A phenylalanine on one of the target's helices, close to a pair of methionines, gave this site its greasy character. The target was an iron ABC transporter substrate-binding protein from Nostocales, possibly a single domain of it, and the binder was an antibody Fv. All structures here, and every gain, loss or tie in binding, were computed rather than measured.

Target: MGNITFVKENQEVIAADGANLRQKALQNNIDIYKLFGKMMNCGGYGQCGCCVVEVVEGMENLSPRTDAENRLLKKKPENCRLACQTLVNGPVSVVTKP

Starting design: VH: QVQLQESGPGLVKPSETLSLTCTVSGGSVYSLGSLHGWIRQPPGKGLEWIGSILTTTGTAYNPSLKSRVTISVDTSKNQFSLKMNSMTAADTAVYYCARYDLRGPGGRHGGFRITLDYWGQGTLVTVSS VL: QSALTQPPSVSGAPGQRVAISCTGSSAWDYDFTYIHWYQQLPRTAPKLLIYGKDPEHSGVPDRFSGSQSGTSASLVITGLQPEDEADYFCQSPDMFDDEAVFGTGTKVTVL

Here is the predicted structure of the unmutated complex.
Amino acid sequence: MGNITFVKENQEVIAADGANLRQKALQNNIDIYKLFGKMMNCGGYGQCGCCVVEVVEGMENLSPRTDAENRLLKKKPENCRLACQTLVNGPVSVVTKP
Amino acid sequence: QVQLQESGPGLVKPSETLSLTCTVSGGSVYSLGSLHGWIRQPPGKGLEWIGSILTTTGTAYNPSLKSRVTISVDTSKNQFSLKMNSMTAADTAVYYCARYDLRGPGGRHGGFRITLDYWGQGTLVTVSS
Amino acid sequence: QSALTQPPSVSGAPGQRVAISCTGSSAWDYDFTYIHWYQQLPRTAPKLLIYGKDPEHSGVPDRFSGSQSGTSASLVITGLQPEDEADYFCQSPDMFDDEAVFGTGTKVTVL
Repeated sequence: MGNITFVKENQEVIAADGANLRQKALQNNIDIYKLFGKMMNCGGYGQCGCCVVEVVEGMENLSPRTDAENRLLKKKPENCRLACQTLVNGPVSVVTKP
Repeated sequence: QVQLQESGPGLVKPSETLSLTCTVSGGSVYSLGSLHGWIRQPPGKGLEWIGSILTTTGTAYNPSLKSRVTISVDTSKNQFSLKMNSMTAADTAVYYCARYDLRGPGGRHGGFRITLDYWGQGTLVTVSS
Repeated sequence: QSALTQPPSVSGAPGQRVAISCTGSSAWDYDFTYIHWYQQLPRTAPKLLIYGKDPEHSGVPDRFSGSQSGTSASLVITGLQPEDEADYFCQSPDMFDDEAVFGTGTKVTVL
């Protein structure tokens, strides 16, 4: 169990191990989508890439990158993850809408 | 049927600010799930997206233009507008307003379409010293 | 600003098949699953022709179709008609960065 820190929102969320980062963000009213993603997102199926976050601390506490992330984040900084593809297993700090 | 019409000056001096307005008829600028935007086309060249607004939610801008562009909505007149500062000769183009309505299945699983369904007829803006 | 690369022109006789490619950078592009196509007749505004991979856009003749494979997409016109002479643009939204990227444009000439 550990805290997910949403840096821009200055908010901490408690998560059990294996918690889905997208679901925890949405359940806690964290705005993870930019304009186009608010209109049209894939619903967390790893198809659109609009749930991107930047991990500033705690990358070692996250599930491994998925094939979808490797494809969709190929041109993005290495510390980016897709929230819908990311399981949290310890403390982590993320930046939404990077 | 939704229709869009650009209005504004056709001539702008270098370094001045362009101000264009798009009037929406046959629909509301406040329609839920409707995105409004501006695109330009230099004579004989391709299309360049300037930016878009989802009313009351936010804006997105072309990063190469972001520092000098503002898009806004005037709900009392059912209009949305473009302001672009510091105009140069390179900004001479036909300017289009456009609108996208959500058309797929509803909600988060509704497909991946951000398309420009409705376009104004375009207005030529010339930047001349 | 990024652009999708299209051939500057293609041509064909009436009844022939022409194809217009739309290619992103040499790296994989996320957004080819969302490629849309616009037709711009002379001296008119563009109009939406093809919705991504979804062929259900009504009012478009059956001879127009879109396809995508890997890092590229194509607009195909089978049975080319004189009224198909126009400029054609692909477009892909970038959902990460909230950007709409247009292709460089292709002029179709009917011989």

Numbering runs sequentially along each chain, not by an antibody scheme. Binder residues are labelled heavy or light; all others belong to the target. At the start, both chains packed around target Leu35, Phe36, Met39 and Met40, while light CDR3 also reached Lys76. Each variant was compared with the baseline, the best design up to that point.

## Heavy L35M and light F96Y

Heavy Leu35, in CDR1, rested on target Leu35, Phe36 and Met39. Light Phe96, in CDR3, lay against Gly49, Val52, Leu72, Leu73 and Lys76. Following both mutations, the target was predicted to be bound about as well as by the baseline, which stayed. The methionine kept the leucine's partners. Of the phenylalanine's packing, the tyrosine retained only Val52 and Lys76, suggesting that the rest was dispensable.

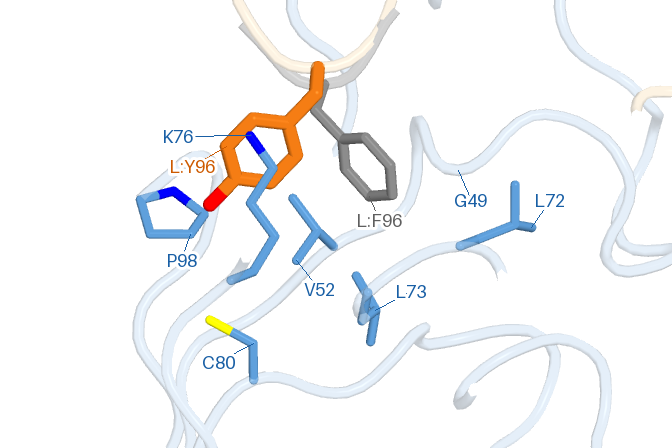
Light F96Y near Gly49, Val52, Leu72, Leu73 and Lys76, with the old side chain gray, the new one orange and target residues blue. Here and below, any dashes link polar atoms that lie close in one sampled model; a bond that most other predictions lack is treated as absent in the text.

## Heavy R108T

Heavy Arg108, in CDR3, grazed Asn41, Cys42 and Gly43. The variant came out likely on par with the baseline and was dropped. Threonine only brushed Cys42 and Tyr45, so this position probably contributed little.

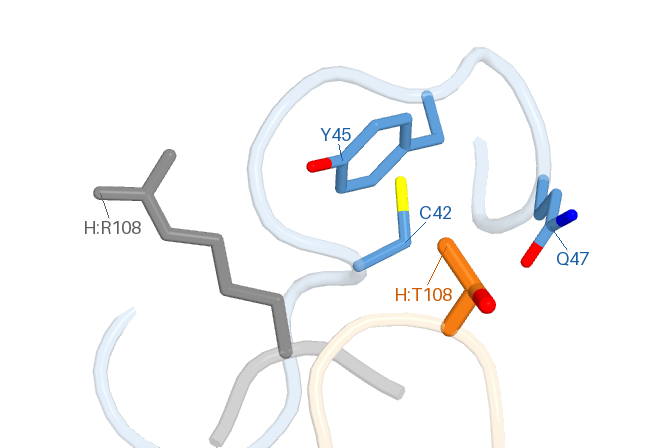
Heavy R108T near Cys42, Tyr45 and Gln47, with the old binder laid onto the new pose.

## Heavy G111D and light W28D

Heavy Gly111, in CDR3, skimmed Met40, and light Trp28, in CDR1, had no steady contact. The computed effect on binding was neutral, and neither was kept. Heavy Asp111 found no partner, while light Asp28 formed a salt bridge with Lys74. Exposed ion pairs often gain little because water competes for both charges.

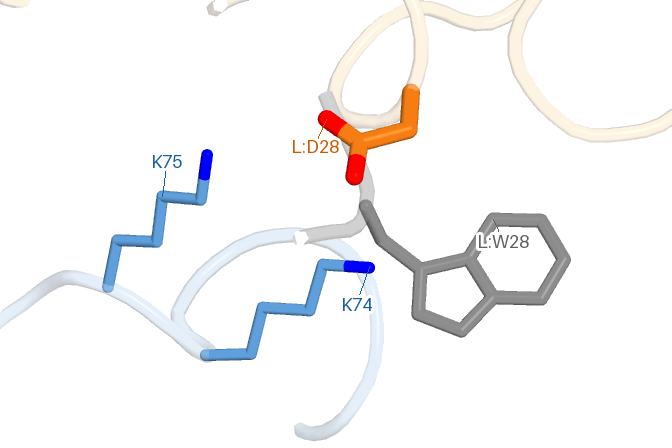
Light W28D beside target Lys74 and Lys75.

## Heavy R113V and light Y30L

Heavy Arg113, in CDR3, hardly reached Met40, whereas light Tyr30, in CDR1, packed against Leu72. The pair was likely neutral for binding, leaving the baseline unchanged. The pose shifted, heavy Val113 settled on Met40, and light Leu30 lost touch with the target. Gains and losses may have cancelled.

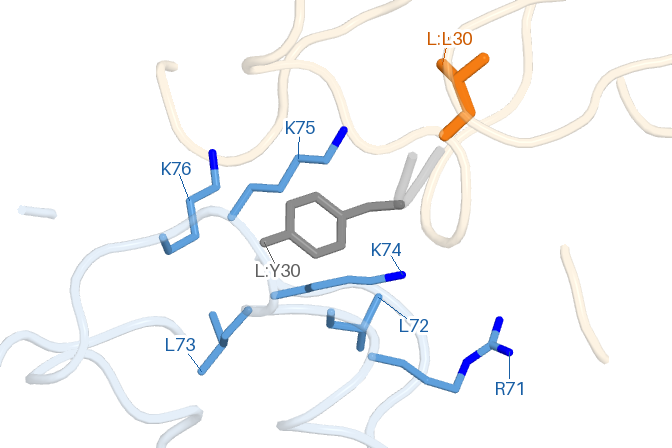
Light Y30L beside the target stretch from Arg71 to Lys76.

## Light M95L and F96V

In CDR3, light Met95 touched Phe36, Met40 and Cys50, while light Phe96 had its broad packing and a backbone hydrogen bond to Lys34. Set against the baseline, this variant was a far stronger predicted binder and replaced it.

Light Leu95 packed on Phe36, Met40 and Cys48; light Val96 kept just Gly49 and Lys76. Nearby, light Phe32 gained Gln47. Compact aliphatic side chains may have seated the loop better than a flexible methionine and a bulky ring, though neither mutation was tested alone.

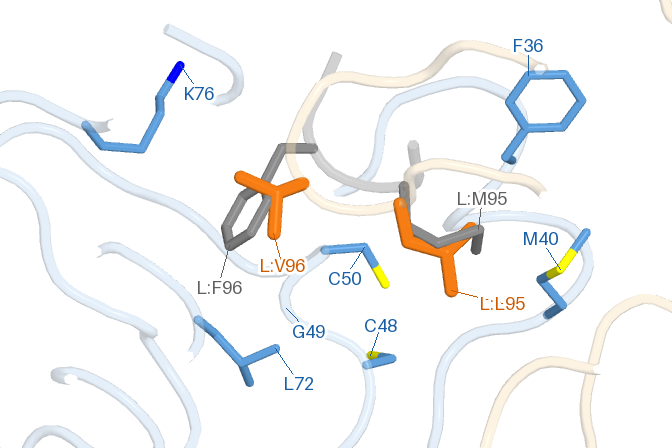
Light M95L and F96V among target Phe36, Met40, Cys48, Gly49, Cys50 and Lys76.

## Heavy I114A and light F32Y

Heavy Ile114, in CDR3, now lacked steady contact, and light Phe32, in CDR1, lay on Cys42, Gln47 and Cys48. The mutant was expected to bind more avidly and became the baseline.

Heavy Ala114 merely grazed Met40. Light Tyr32 preserved the ring's packing, added Met40, and hydrogen-bonded to the backbone of Met40, Asn41 and Cys42. A hydroxyl satisfying that backbone was a plausible explanation, although the alanine's share was unknown.

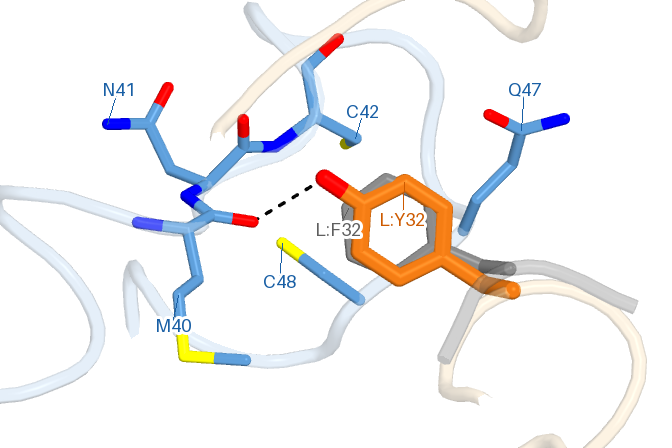
Light F32Y beside target Met40, Asn41, Cys42, Gln47 and Cys48.

## Heavy S52Y

Heavy Ser52, in CDR2, sat just within reach of target Leu35 and Phe36. Following S52Y, the target was predicted to be bound far worse, so the serine stayed. Tyrosine packed on Phe36, but heavy His109 lost Tyr45. The ring may have crowded an already filled space; extra contact did not guarantee a better fit.

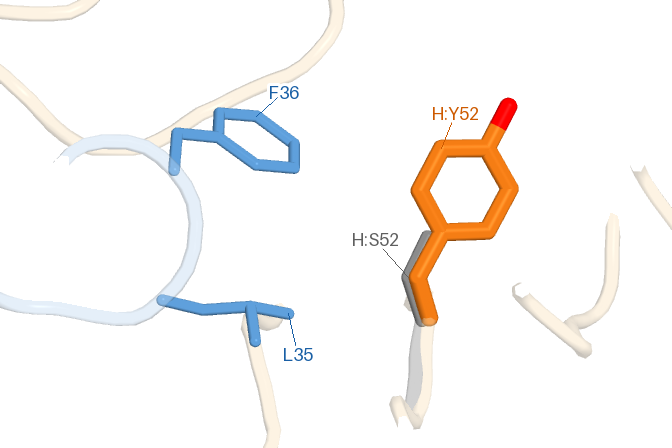
Heavy S52Y beside target Leu35 and Phe36.

## Light Y32H

Light Tyr32 both packed on and hydrogen-bonded to the Met40–Cys42 stretch. The variant was likely much looser than the baseline and was discarded. Histidine only brushed Gln47 and Arg71, and light Leu95 lost Cys50. The shorter, more polar ring apparently could supply neither the tyrosine's packing nor its reach.

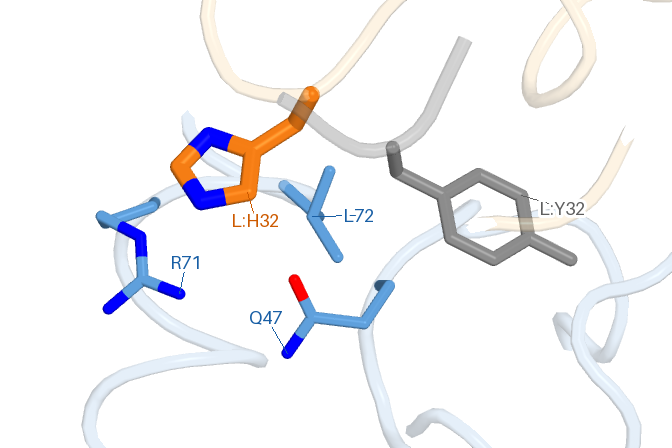
Light Y32H near Gln47, Arg71 and Leu72, with the old binder laid onto the new pose.

## Heavy A60W and G111L

Heavy Ala60, in CDR2, packed on target Leu35, and heavy Gly111 skimmed Met39, Met40 and Asn41. The computed effect was severely detrimental, and both were rejected. No reliable pose emerged, so contacts could not explain it. Tryptophan in an alanine's space was a suspect, especially as heavy position 111 had earlier tolerated aspartate, but leucine could also have interfered.

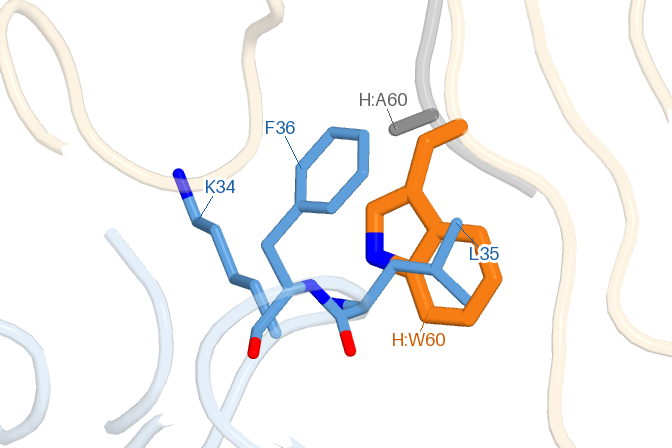
Heavy A60W near target Lys34, Leu35 and Phe36, with the variant laid onto the earlier design's pose.

## Heavy L54I and light D29F

Heavy Leu54, in CDR2, touched target Leu35 and Met39, while light Asp29, in CDR1, formed a salt bridge with Arg71. Together the mutations were likely detrimental to binding and were not kept. Isoleucine retained the same partners; phenylalanine lost the bridge and gained nothing. Altered branching, the lost ion pair or an unpartnered ring could each have mattered.

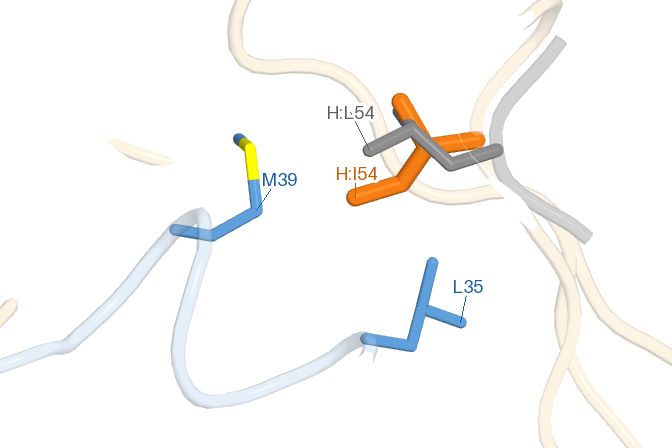
Heavy L54I against target Leu35 and Met39.

## Heavy G110T and light S26A

Heavy Gly110, in CDR3, grazed Asn41, as light Ser26, in CDR1, did Lys75. Set against the baseline, this was a roughly equivalent predicted binder and went no further. Threonine still only brushed Asn41, and alanine skimmed Arg71 and Lys74, consistent with tolerant rim positions.

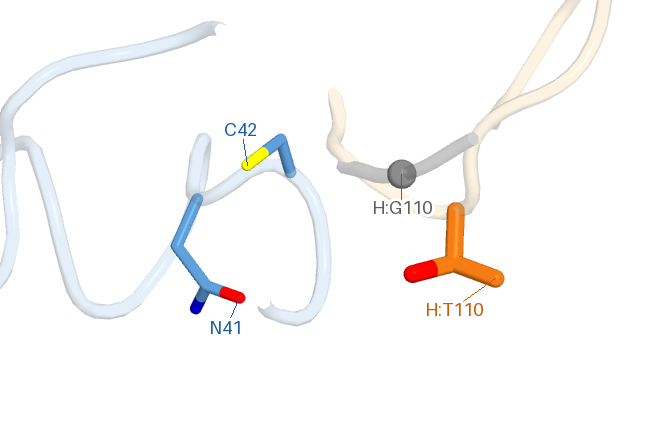
Heavy G110T near target Asn41 and Cys42.

## Heavy T57D

Heavy Thr57, in CDR2, leaned on Lys38. The mutant was expected to bind much as the baseline did, so threonine remained. Aspartate kept that packing and added a backbone hydrogen bond to Lys38, but no salt bridge. Facing a lysine was apparently not enough to make a negative charge useful.

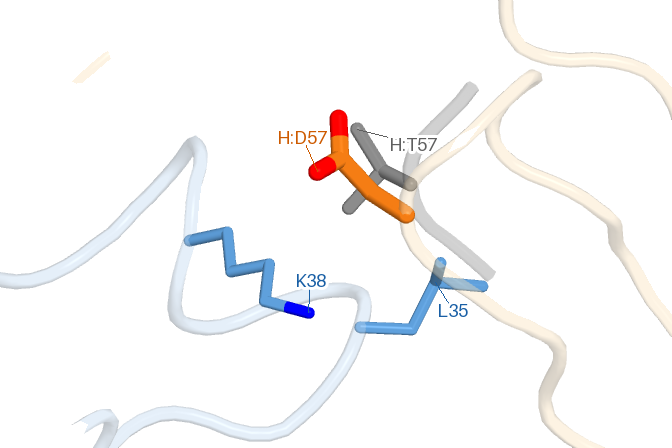
Heavy T57D beside target Leu35 and Lys38.

## Heavy L35I

Heavy Leu35 now packed on Met39. Following L35I, the target was predicted to be bound less well, and leucine was retained. Isoleucine touched target Leu35, Phe36 and Met39, yet heavy His109 lost Tyr45. Since methionine had been tolerated here in an earlier pair, branching next to the backbone may have been the difficulty.

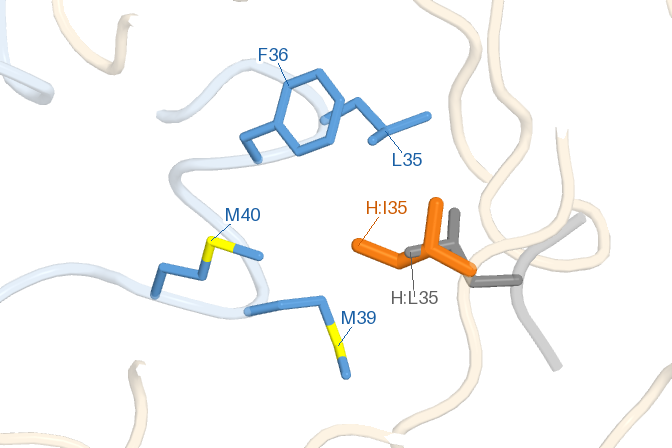
Heavy L35I among target Leu35, Phe36, Met39 and Met40.

## Light D29Y

Light Asp29 still paired with Arg71. This variant was likely on par with the baseline and was set aside. Tyrosine scarcely touched Arg71, so the salt bridge seemed expendable. That shifted suspicion for the earlier L54I and D29F result toward heavy L54I, without proving it.

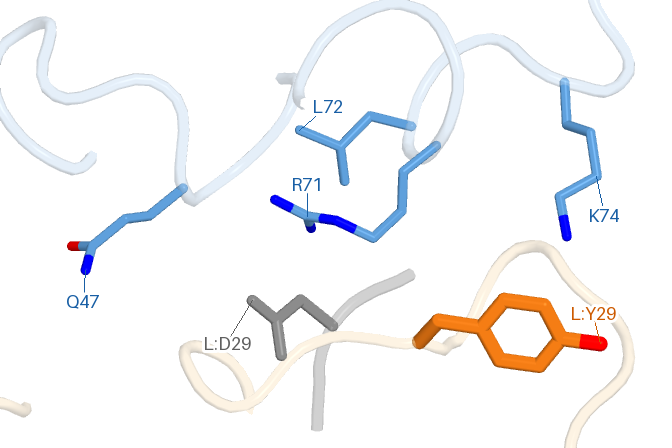
Light D29Y near target Gln47, Arg71, Leu72 and Lys74.

## Light P93F

Light Pro93, in CDR3, packed on Met40. The computed effect on binding was favorable, and the variant became the baseline. Phenylalanine kept Met40 and also reached Phe36. Aromatic rings pack well against methionine and each other, and this one probably filled space that proline had left open.

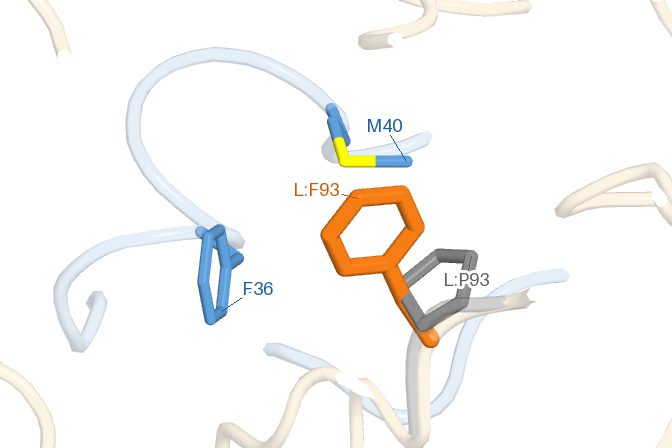
Light P93F against target Phe36 and Met40.

## Light Y32H and A100W

Light Tyr32 held its hydrogen bonds and packing, and light Ala100, in CDR3, touched Phe36. The pair was likely very detrimental to binding and was rejected. Tryptophan still packed on Phe36, but histidine engaged only Gln47, and heavy Gly111 and Phe112 lost their backbone hydrogen bonds to Asn41 and Met39. Y32H had fared very poorly alone, so the tryptophan's own effect remained unclear.

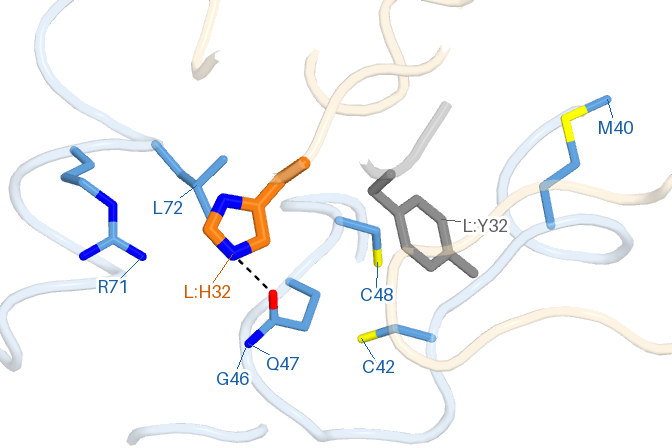
Light Y32H near target Met40, Cys42, Gln47 and Cys48.

## The final design

The best design carried heavy I114A and light F32Y, P93F, M95L and F96V. It was predicted to bind far better than the start, with a confidently modelled interface.

Final design: VH: QVQLQESGPGLVKPSETLSLTCTVSGGSVYSLGSLHGWIRQPPGKGLEWIGSILTTTGTAYNPSLKSRVTISVDTSKNQFSLKMNSMTAADTAVYYCARYDLRGPGGRHGGFRATLDYWGQGTLVTVSS VL: QSALTQPPSVSGAPGQRVAISCTGSSAWDYDYTYIHWYQQLPRTAPKLLIYGKDPEHSGVPDRFSGSQSGTSASLVITGLQPEDEADYFCQSFDLVDDEAVFGTGTKVTVL

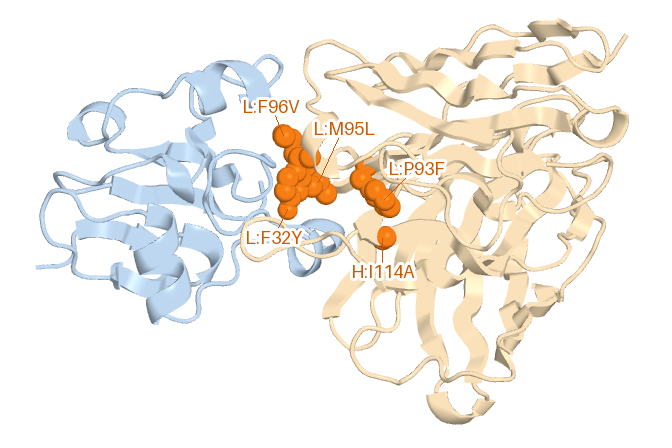
The final complex, with the target pale blue, the binder pale orange and the side chains that differ from the start as orange spheres.

The predictions favored a closely fitted hydrophobic cover for target Phe36 and Met40: phenylalanine at light 93 and leucine at light 95, accompanied by valine at light 96. They also favored tyrosine at light 32, packing on Cys42, Gln47 and Cys48 while hydrogen-bonding to the Met40–Cys42 backbone. Leucines at heavy 35 and 54 and small residues at heavy 52 and 60 suited the helix bearing Phe36, with firmer evidence at 35 and 52. Light Asp97, paired with Lys76, and light Asp98, bonded to the backbone of target Leu35 and Phe36, were present at both start and finish but were never tested.

Changing charges at the rim brought no predicted gain. The choices to avoid were histidine at light 32, isoleucine at heavy 35, and bulky rings at heavy 52 and possibly heavy 60.